Engineer: The target is a heme-degrading monooxygenase from Paenibacillaceae. Its site combines a hydrophobic pocket, lined by strands and helices, with a neighboring strand edge.

Target sequence: MIIVTNTIQVKLGYGGFIRERFKTPKNVHTFPGFVRMELLQTESLEDHEEYQVCTTWDNKKAFDAWVQSDSFSHAHAERKEGDNSEMVIANKITLHEVIVSHLPAVSLESN

Starting minibinder, 84 residues: SEEEDLEFEEIIDAAKIIVKTEPDYDKESVEFARRILRMAEEGGYEDKETRKEVRKEVREYRKEKGPSSEFFINYAFMAFIFGN

Folding the sequences together gives this model.
Amino acid sequence: MIIVTNTIQVKLGYGGFIRERFKTPKNVHTFPGFVRMELLQTESLEDHEEYQVCTTWDNKKAFDAWVQSDSFSHAHAERKEGDNSEMVIANKITLHEVIVSHLPAVSLESN
Amino acid sequence: SEEEDLEFEEIIDAAKIIVKTEPDYDKESVEFARRILRMAEEGGYEDKETRKEVRKEVREYRKEKGPSSEFFINYAFMAFIFGN
């Protein structure tokens, strides 16, 4: 199981677009081996906003298949205005293998 | 087509971000991003043939590197986040 995280720093005031955008998962959640997607906002920042788009996949092969697909490039023929590079200060992508995971203690599942 | 124009704009956005945040990306991805921006700047961002050549260059790079390229992973995420 792997987690691929895009950490995005944006100019103050531009974070609303990201928060609104991720209210719908579009098509990524339909890909084989998708586990979940989470949008995180980093707290206590003064000069910018920072978000993490965390996607969890069964394995690297599942993530690679999504990257190779056309769906991220052609999901919509929607109007695109402005230069997205203008609002983004920086972004960084990290990949982590989940070595250990614990779930909540839930006695009902054993029934 | 609208799809081809969107593809070009996504490529340019991804390349600009990589160059802007250079310390966070491997040398190969930065060099490729710079090459893409140079192609677009020299040929003209609105020039039909230039736009076609840029898309072709990225599609060929995709076949060679795919998910092993930080440029391509960033391109996928940026398109996913902001436009698609």

How do they meet?

Analyst: Every structure and outcome here is predicted, not measured. Binder helix 4 puts F77, F80, I81 and F82 among the target's hydrophobic side chains, while helix 1 runs along target residues D83 to K92.

Engineer: With the start as the incumbent, what do binder edits D24V and F77S do?

Analyst: They are expected to hurt greatly. Originally D24 rests against target K92, and F77 against target V4, N6, F63 and I93. The mutant has no reliable placement. Serine probably leaves the pocket unfilled, though either edit could be responsible.

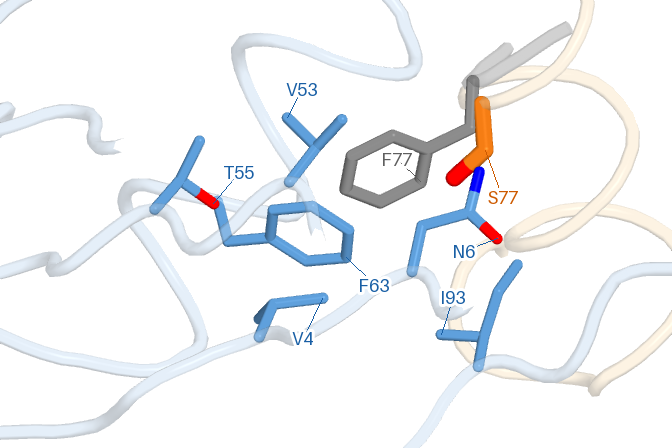
F77S near target V4, N6, F63 and I93, with the old side chain gray, the new one orange and target residues blue. Dashes in these pictures mark polar contacts in a single prediction; some don't hold up in repeat predictions, and the text doesn't count them.

Engineer: What about E10R with I17S?

Analyst: Predicted binding is reduced. R10 reaches target A75, while S17 trades packing against target S85 and V88 for a hydrogen bond to target N91. Binder K16 and K20 also lose contacts, suggesting that helix 1 sits less snugly.

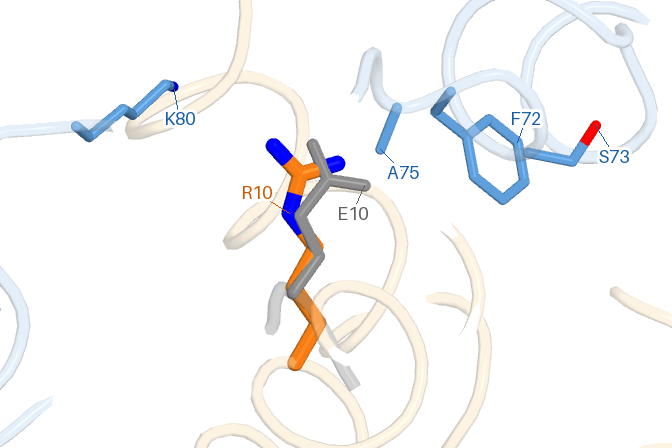
E10R near target F72, A75 and K80.

Engineer: And K16N with N84D?

Analyst: The pair is predicted to be harmless, but isn't kept. N16 loses the salt bridge to target D83, while the binder's terminal D84 gains packing against target K26, A75 and H76. These effects may be small or may cancel.

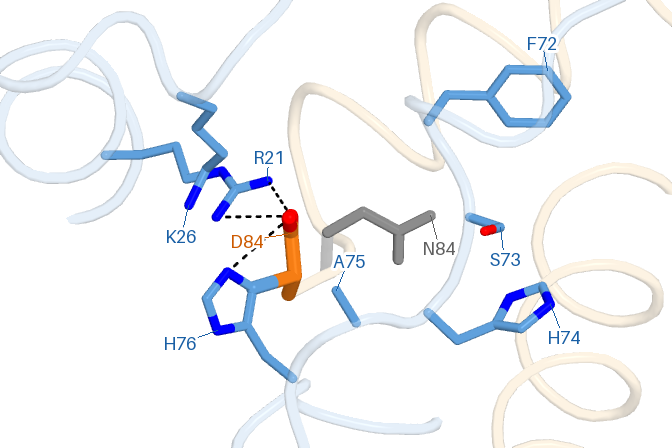
Binder N84D near target R21, K26, A75 and H76.

Engineer: How does T21S fare?

Analyst: It comes out far ahead in the prediction and becomes the incumbent. In helix 1, threonine simply leans on target A90. Serine keeps that contact and hydrogen-bonds to both backbone and side chain of target N91. Dropping the methyl plausibly lets the hydroxyl approach the strand.

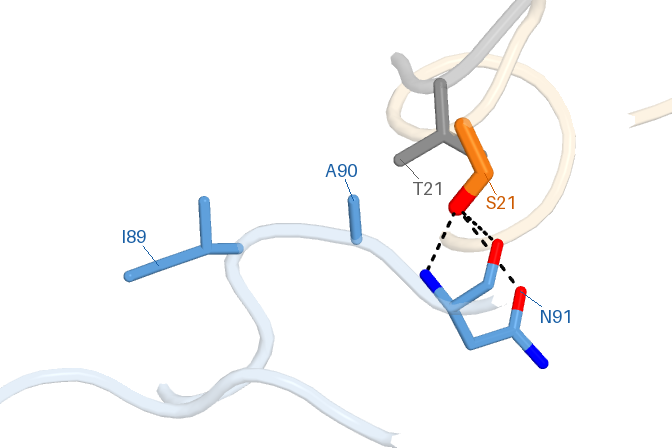
T21S near target I89, A90 and N91.

Engineer: What do E3S and M78Q do?

Analyst: Predicted binding is essentially unchanged, so the incumbent stays. E3 only grazes target H74, and S3 has no lasting contact. Both M78 and Q78 merely brush target N6 and N91, so little seems at stake.

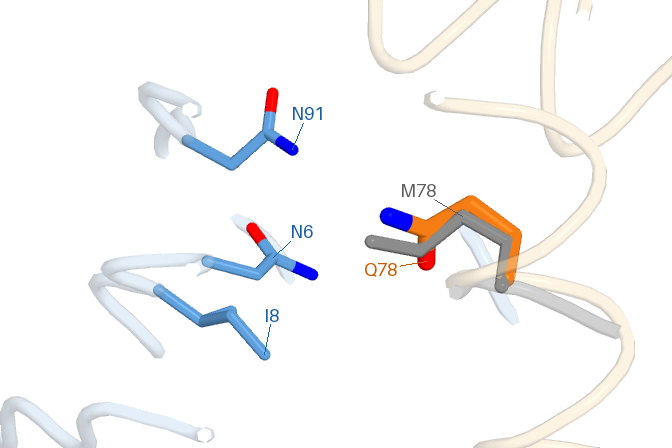
M78Q near target N6, I8 and N91.

Engineer: And I73S with A79V, in helix 4?

Analyst: They are predicted to be very harmful. I73 lies against target F63 and I93, which serine scarcely reaches. Position 79 meets target F72 either way. Lost hydrophobic packing is the likelier cause, although valine also suits helices less than alanine does.

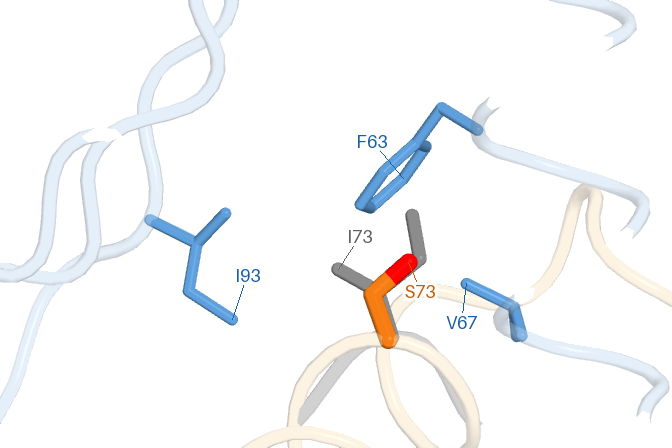
I73S near target F63, V67 and I93.

Engineer: What happens with S21R and F77I?

Analyst: Predicted binding is sharply reduced, with no dependable bound arrangement. Arginine is probably too long for serine's place beside target N91, and isoleucine may not fill the ring's space among target V4, F63, W66 and I93. Their effects can't be separated.

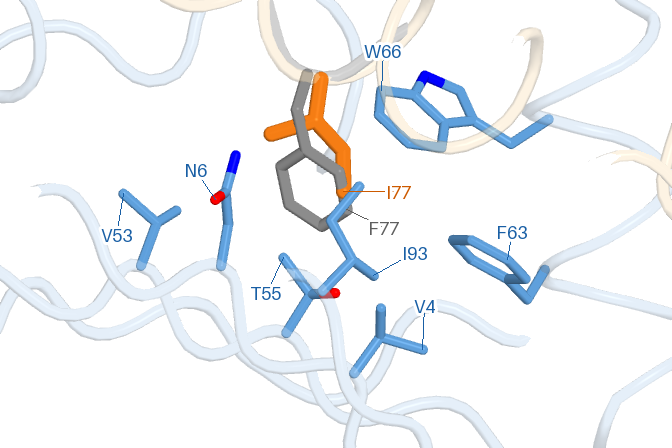
F77I near target V4, F63, W66 and I93.

Engineer: How about S21T with P67Y?

Analyst: This mutant falls far behind in the prediction and cannot be placed with confidence. It gives up the serine that bonds to target N91, and the loop proline lying against target D64, V67 and Q68. Since the start docks with T21, tyrosine probably adds trouble of its own.

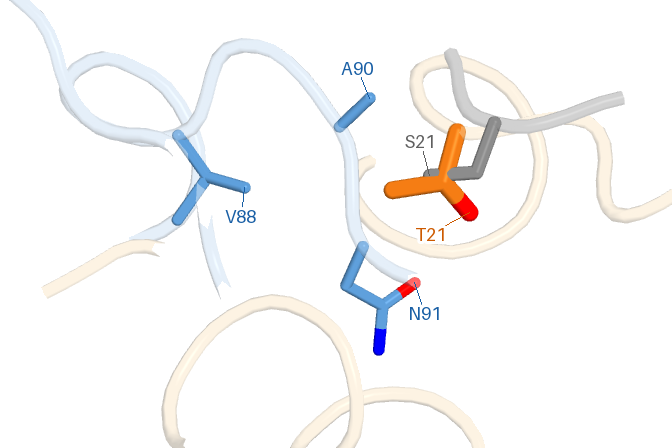
S21T, with the mutant laid onto the earlier design's pose, near target V88, A90 and N91.

Engineer: And K16P with Y25S?

Analyst: They are expected to hurt badly. P16 loses the salt bridge to target D83, and loop residue 25 loses its hydrogen bond and packing with target N91. The K16N mutant tolerates losing that bridge, which points to proline distorting helix 1, the missing tyrosine, or both.

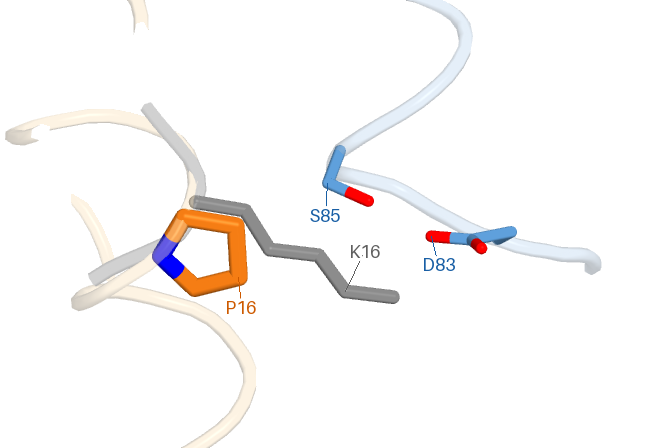
K16P near target D83 and S85.

Engineer: What about K20F with F77I?

Analyst: Predicted binding is greatly reduced, and no convincing complex forms. Phenylalanine cannot make K20's hydrogen bonds to the backbone of target S85 and V88. F77I again removes the pocket's ring, making it a suspect, though it isn't isolated.

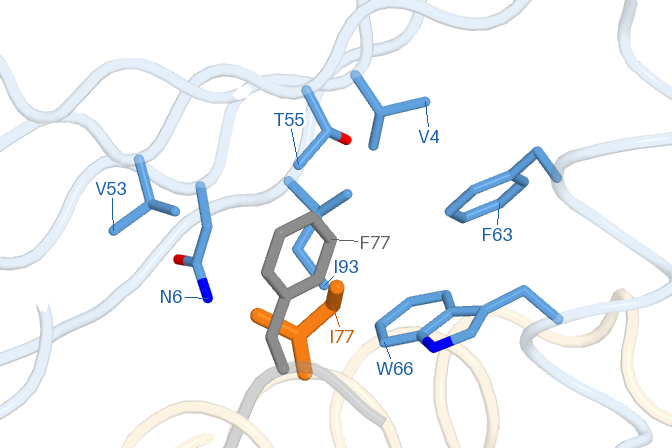
F77I near target N6, V53, T55 and F63.

Engineer: What does I81K do alone?

Analyst: It is predicted to be harmful. Lysine still touches target F22, but neighboring binder F82 loses target F17 and M87. A charge in these greasy surroundings probably unsettles the end of helix 4.

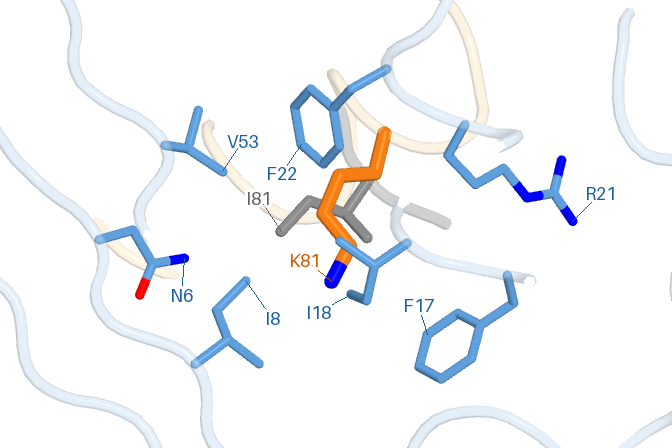
I81K near target I8, F17, R21 and F22.

Engineer: And F80P?

Analyst: It comes out behind in the prediction. F80 nestles among target F22, V28, M37 and W66. Proline instead meets target F72 and makes a backbone hydrogen bond to target R21. It vacates the pocket and may also bend helix 4.

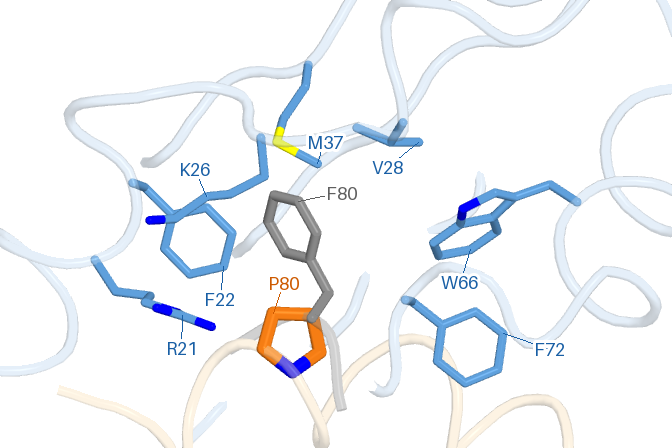
F80P near target F22, V28, M37, W66 and F72.

Engineer: How do Y75L and F80L fare?

Analyst: Predicted binding is improved, and both join T21S in the incumbent. L80 keeps phenylalanine's four pocket partners, so a ring appears unnecessary there. L75 gives up a faint touch on target F72, which binder E7 now contacts. The contacts don't reveal which edit helps.

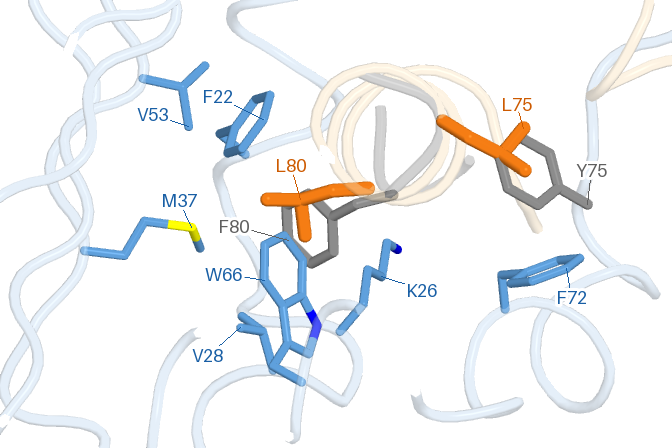
F80L and Y75L near target F22, V28, M37, W66 and F72.

Engineer: What about I17V?

Analyst: It is predicted to be harmless, though it isn't carried forward. Valine covers target S85, V88 and N91 as isoleucine does, so a slightly smaller hydrophobic side chain seems sufficient.

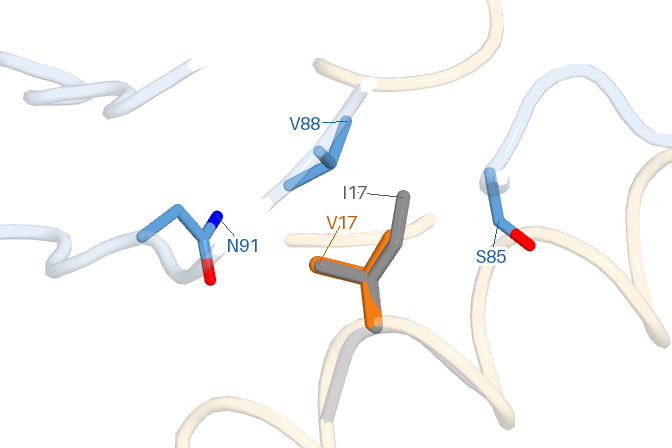
I17V near target S85, V88 and N91.

Engineer: And A76I with F82D?

Analyst: Together they are expected to hurt. Position 76 keeps its contacts with target W66 and V67. D82 gains a salt bridge to target R21 and a hydrogen bond to target N84, but surrenders the ring's packing against target F17, M87 and V88. The polar contacts probably don't repay that loss, though A76I may contribute.

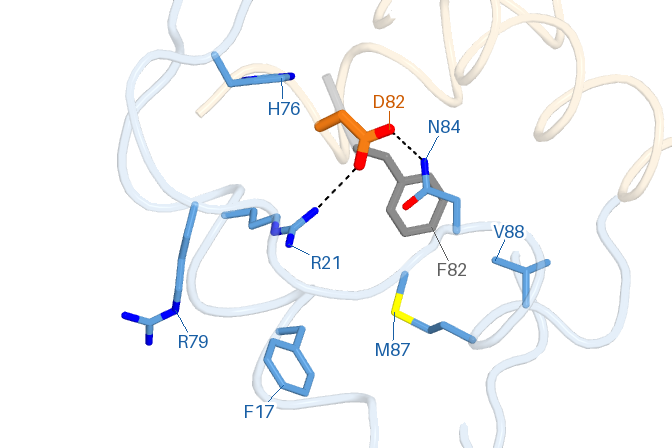
F82D near target F17, R21, N84 and M87.

Engineer: What do E10L and D24N do?

Analyst: They are predicted to be helpful, and this mutant becomes the incumbent. These helix 1 edits give up salt bridges to target R79 and K92, respectively. L10 keeps contact with target F72, while N24 stays against target K92 and adds a hydrogen bond to the backbone of target N91. Leucine may suit the ring better, and asparagine the strand edge, but neither earns separate credit.

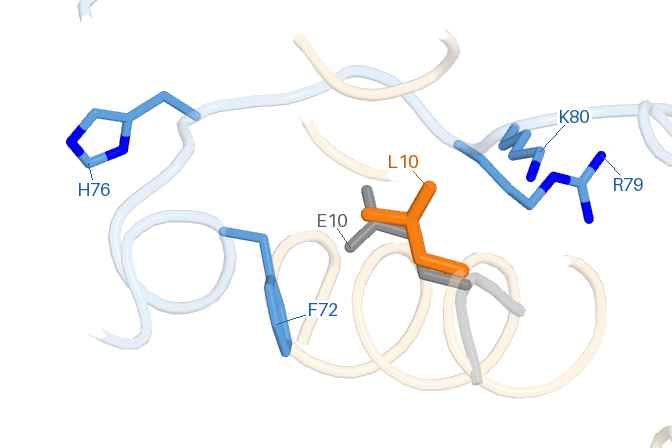
E10L near target F72, H76, R79 and K80.

Engineer: How about M78F with L80S?

Analyst: Predicted binding is reduced. F78 gains packing against target I8 and N91, but S80 only skims target K26 and W66. Emptying leucine's pocket probably outweighs anything the new ring adds.

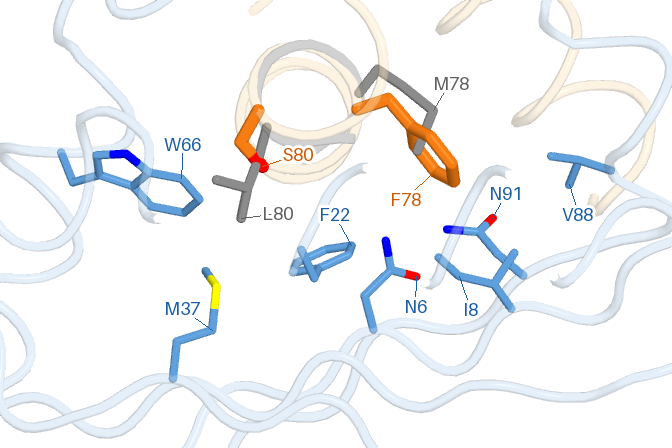
L80S and M78F near target I8, F22, M37, W66 and N91.

Engineer: And L10P with K20E?

Analyst: The pair comes out behind in the prediction. P10 loses target F72, and E20 loses the hydrogen bonds to the backbone of target S85 and V88. Glutamate cannot donate to those carbonyls and proline may disturb helix 1, so both could matter.

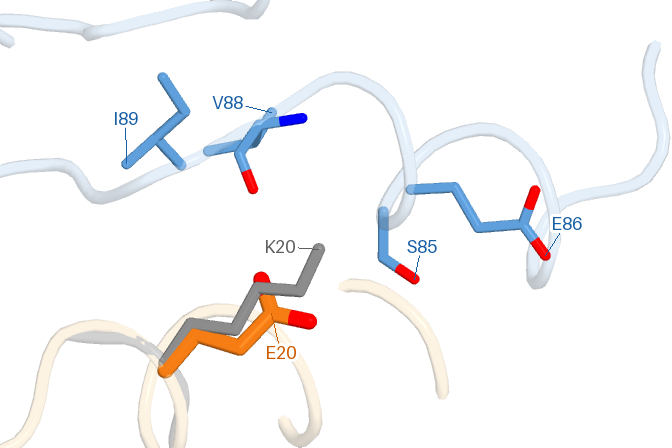
K20E near target S85, E86, V88 and I89.

Engineer: What happens with I81W and N84Q?

Analyst: Predicted binding is about unchanged, and neither is kept. W81 retains target I8 and F22 and adds target V10, I18, Y51, V53 and M87. The binder's terminal residue moves from target A77 to K26. Meanwhile binder F77 and L80 lose some contacts, so tryptophan may gain room at its neighbors' expense.

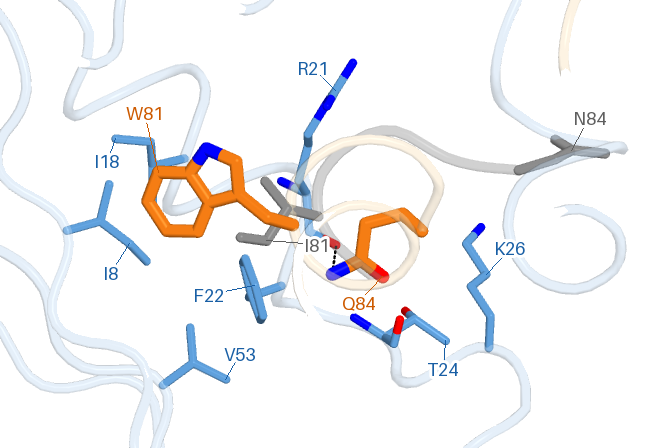
Binder I81W and N84Q near target I8, I18, F22, K26 and V53.

Engineer: Which design ranks highest overall?

Analyst: The one carrying E10L, T21S, D24N, Y75L and F80L. It comes out far ahead of the start in the prediction, with a confidently modelled interface.

Its sequence: SEEEDLEFELIIDAAKIIVKSEPNYDKESVEFARRILRMAEEGGYEDKETRKEVRKEVREYRKEKGPSSEFFINLAFMALIFGN

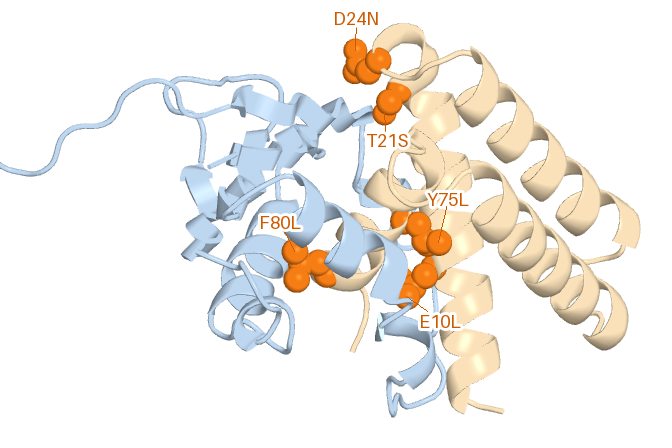
The whole final complex, with the target pale blue, the binder pale orange and side chains that differ from the start as orange spheres.

Engineer: So what does this target want from a binder?

Analyst: The predictions favor a hydrophobic face on helix 4: isoleucine at 73, phenylalanine at 77 and 82, leucine at 80, and a nonpolar residue at 81, where isoleucine suffices.

Along helix 1 they favor hydrogen bonds to the target's strand edge and the stretch before it. Serine at 21, facing target N91, has the clearest support. Evidence for binder K20, N24 and Y25 comes from paired edits, as it does for leucine at 10 against target F72. Isoleucine or valine serves at 17, and the loop proline at 67 seems worth keeping.

They disfavor prolines within these helices, small polar or charged replacements for the hydrophobic anchors, and extra bulk at 21. Added contacts or salt bridges don't by themselves improve predicted binding, especially when they displace existing packing.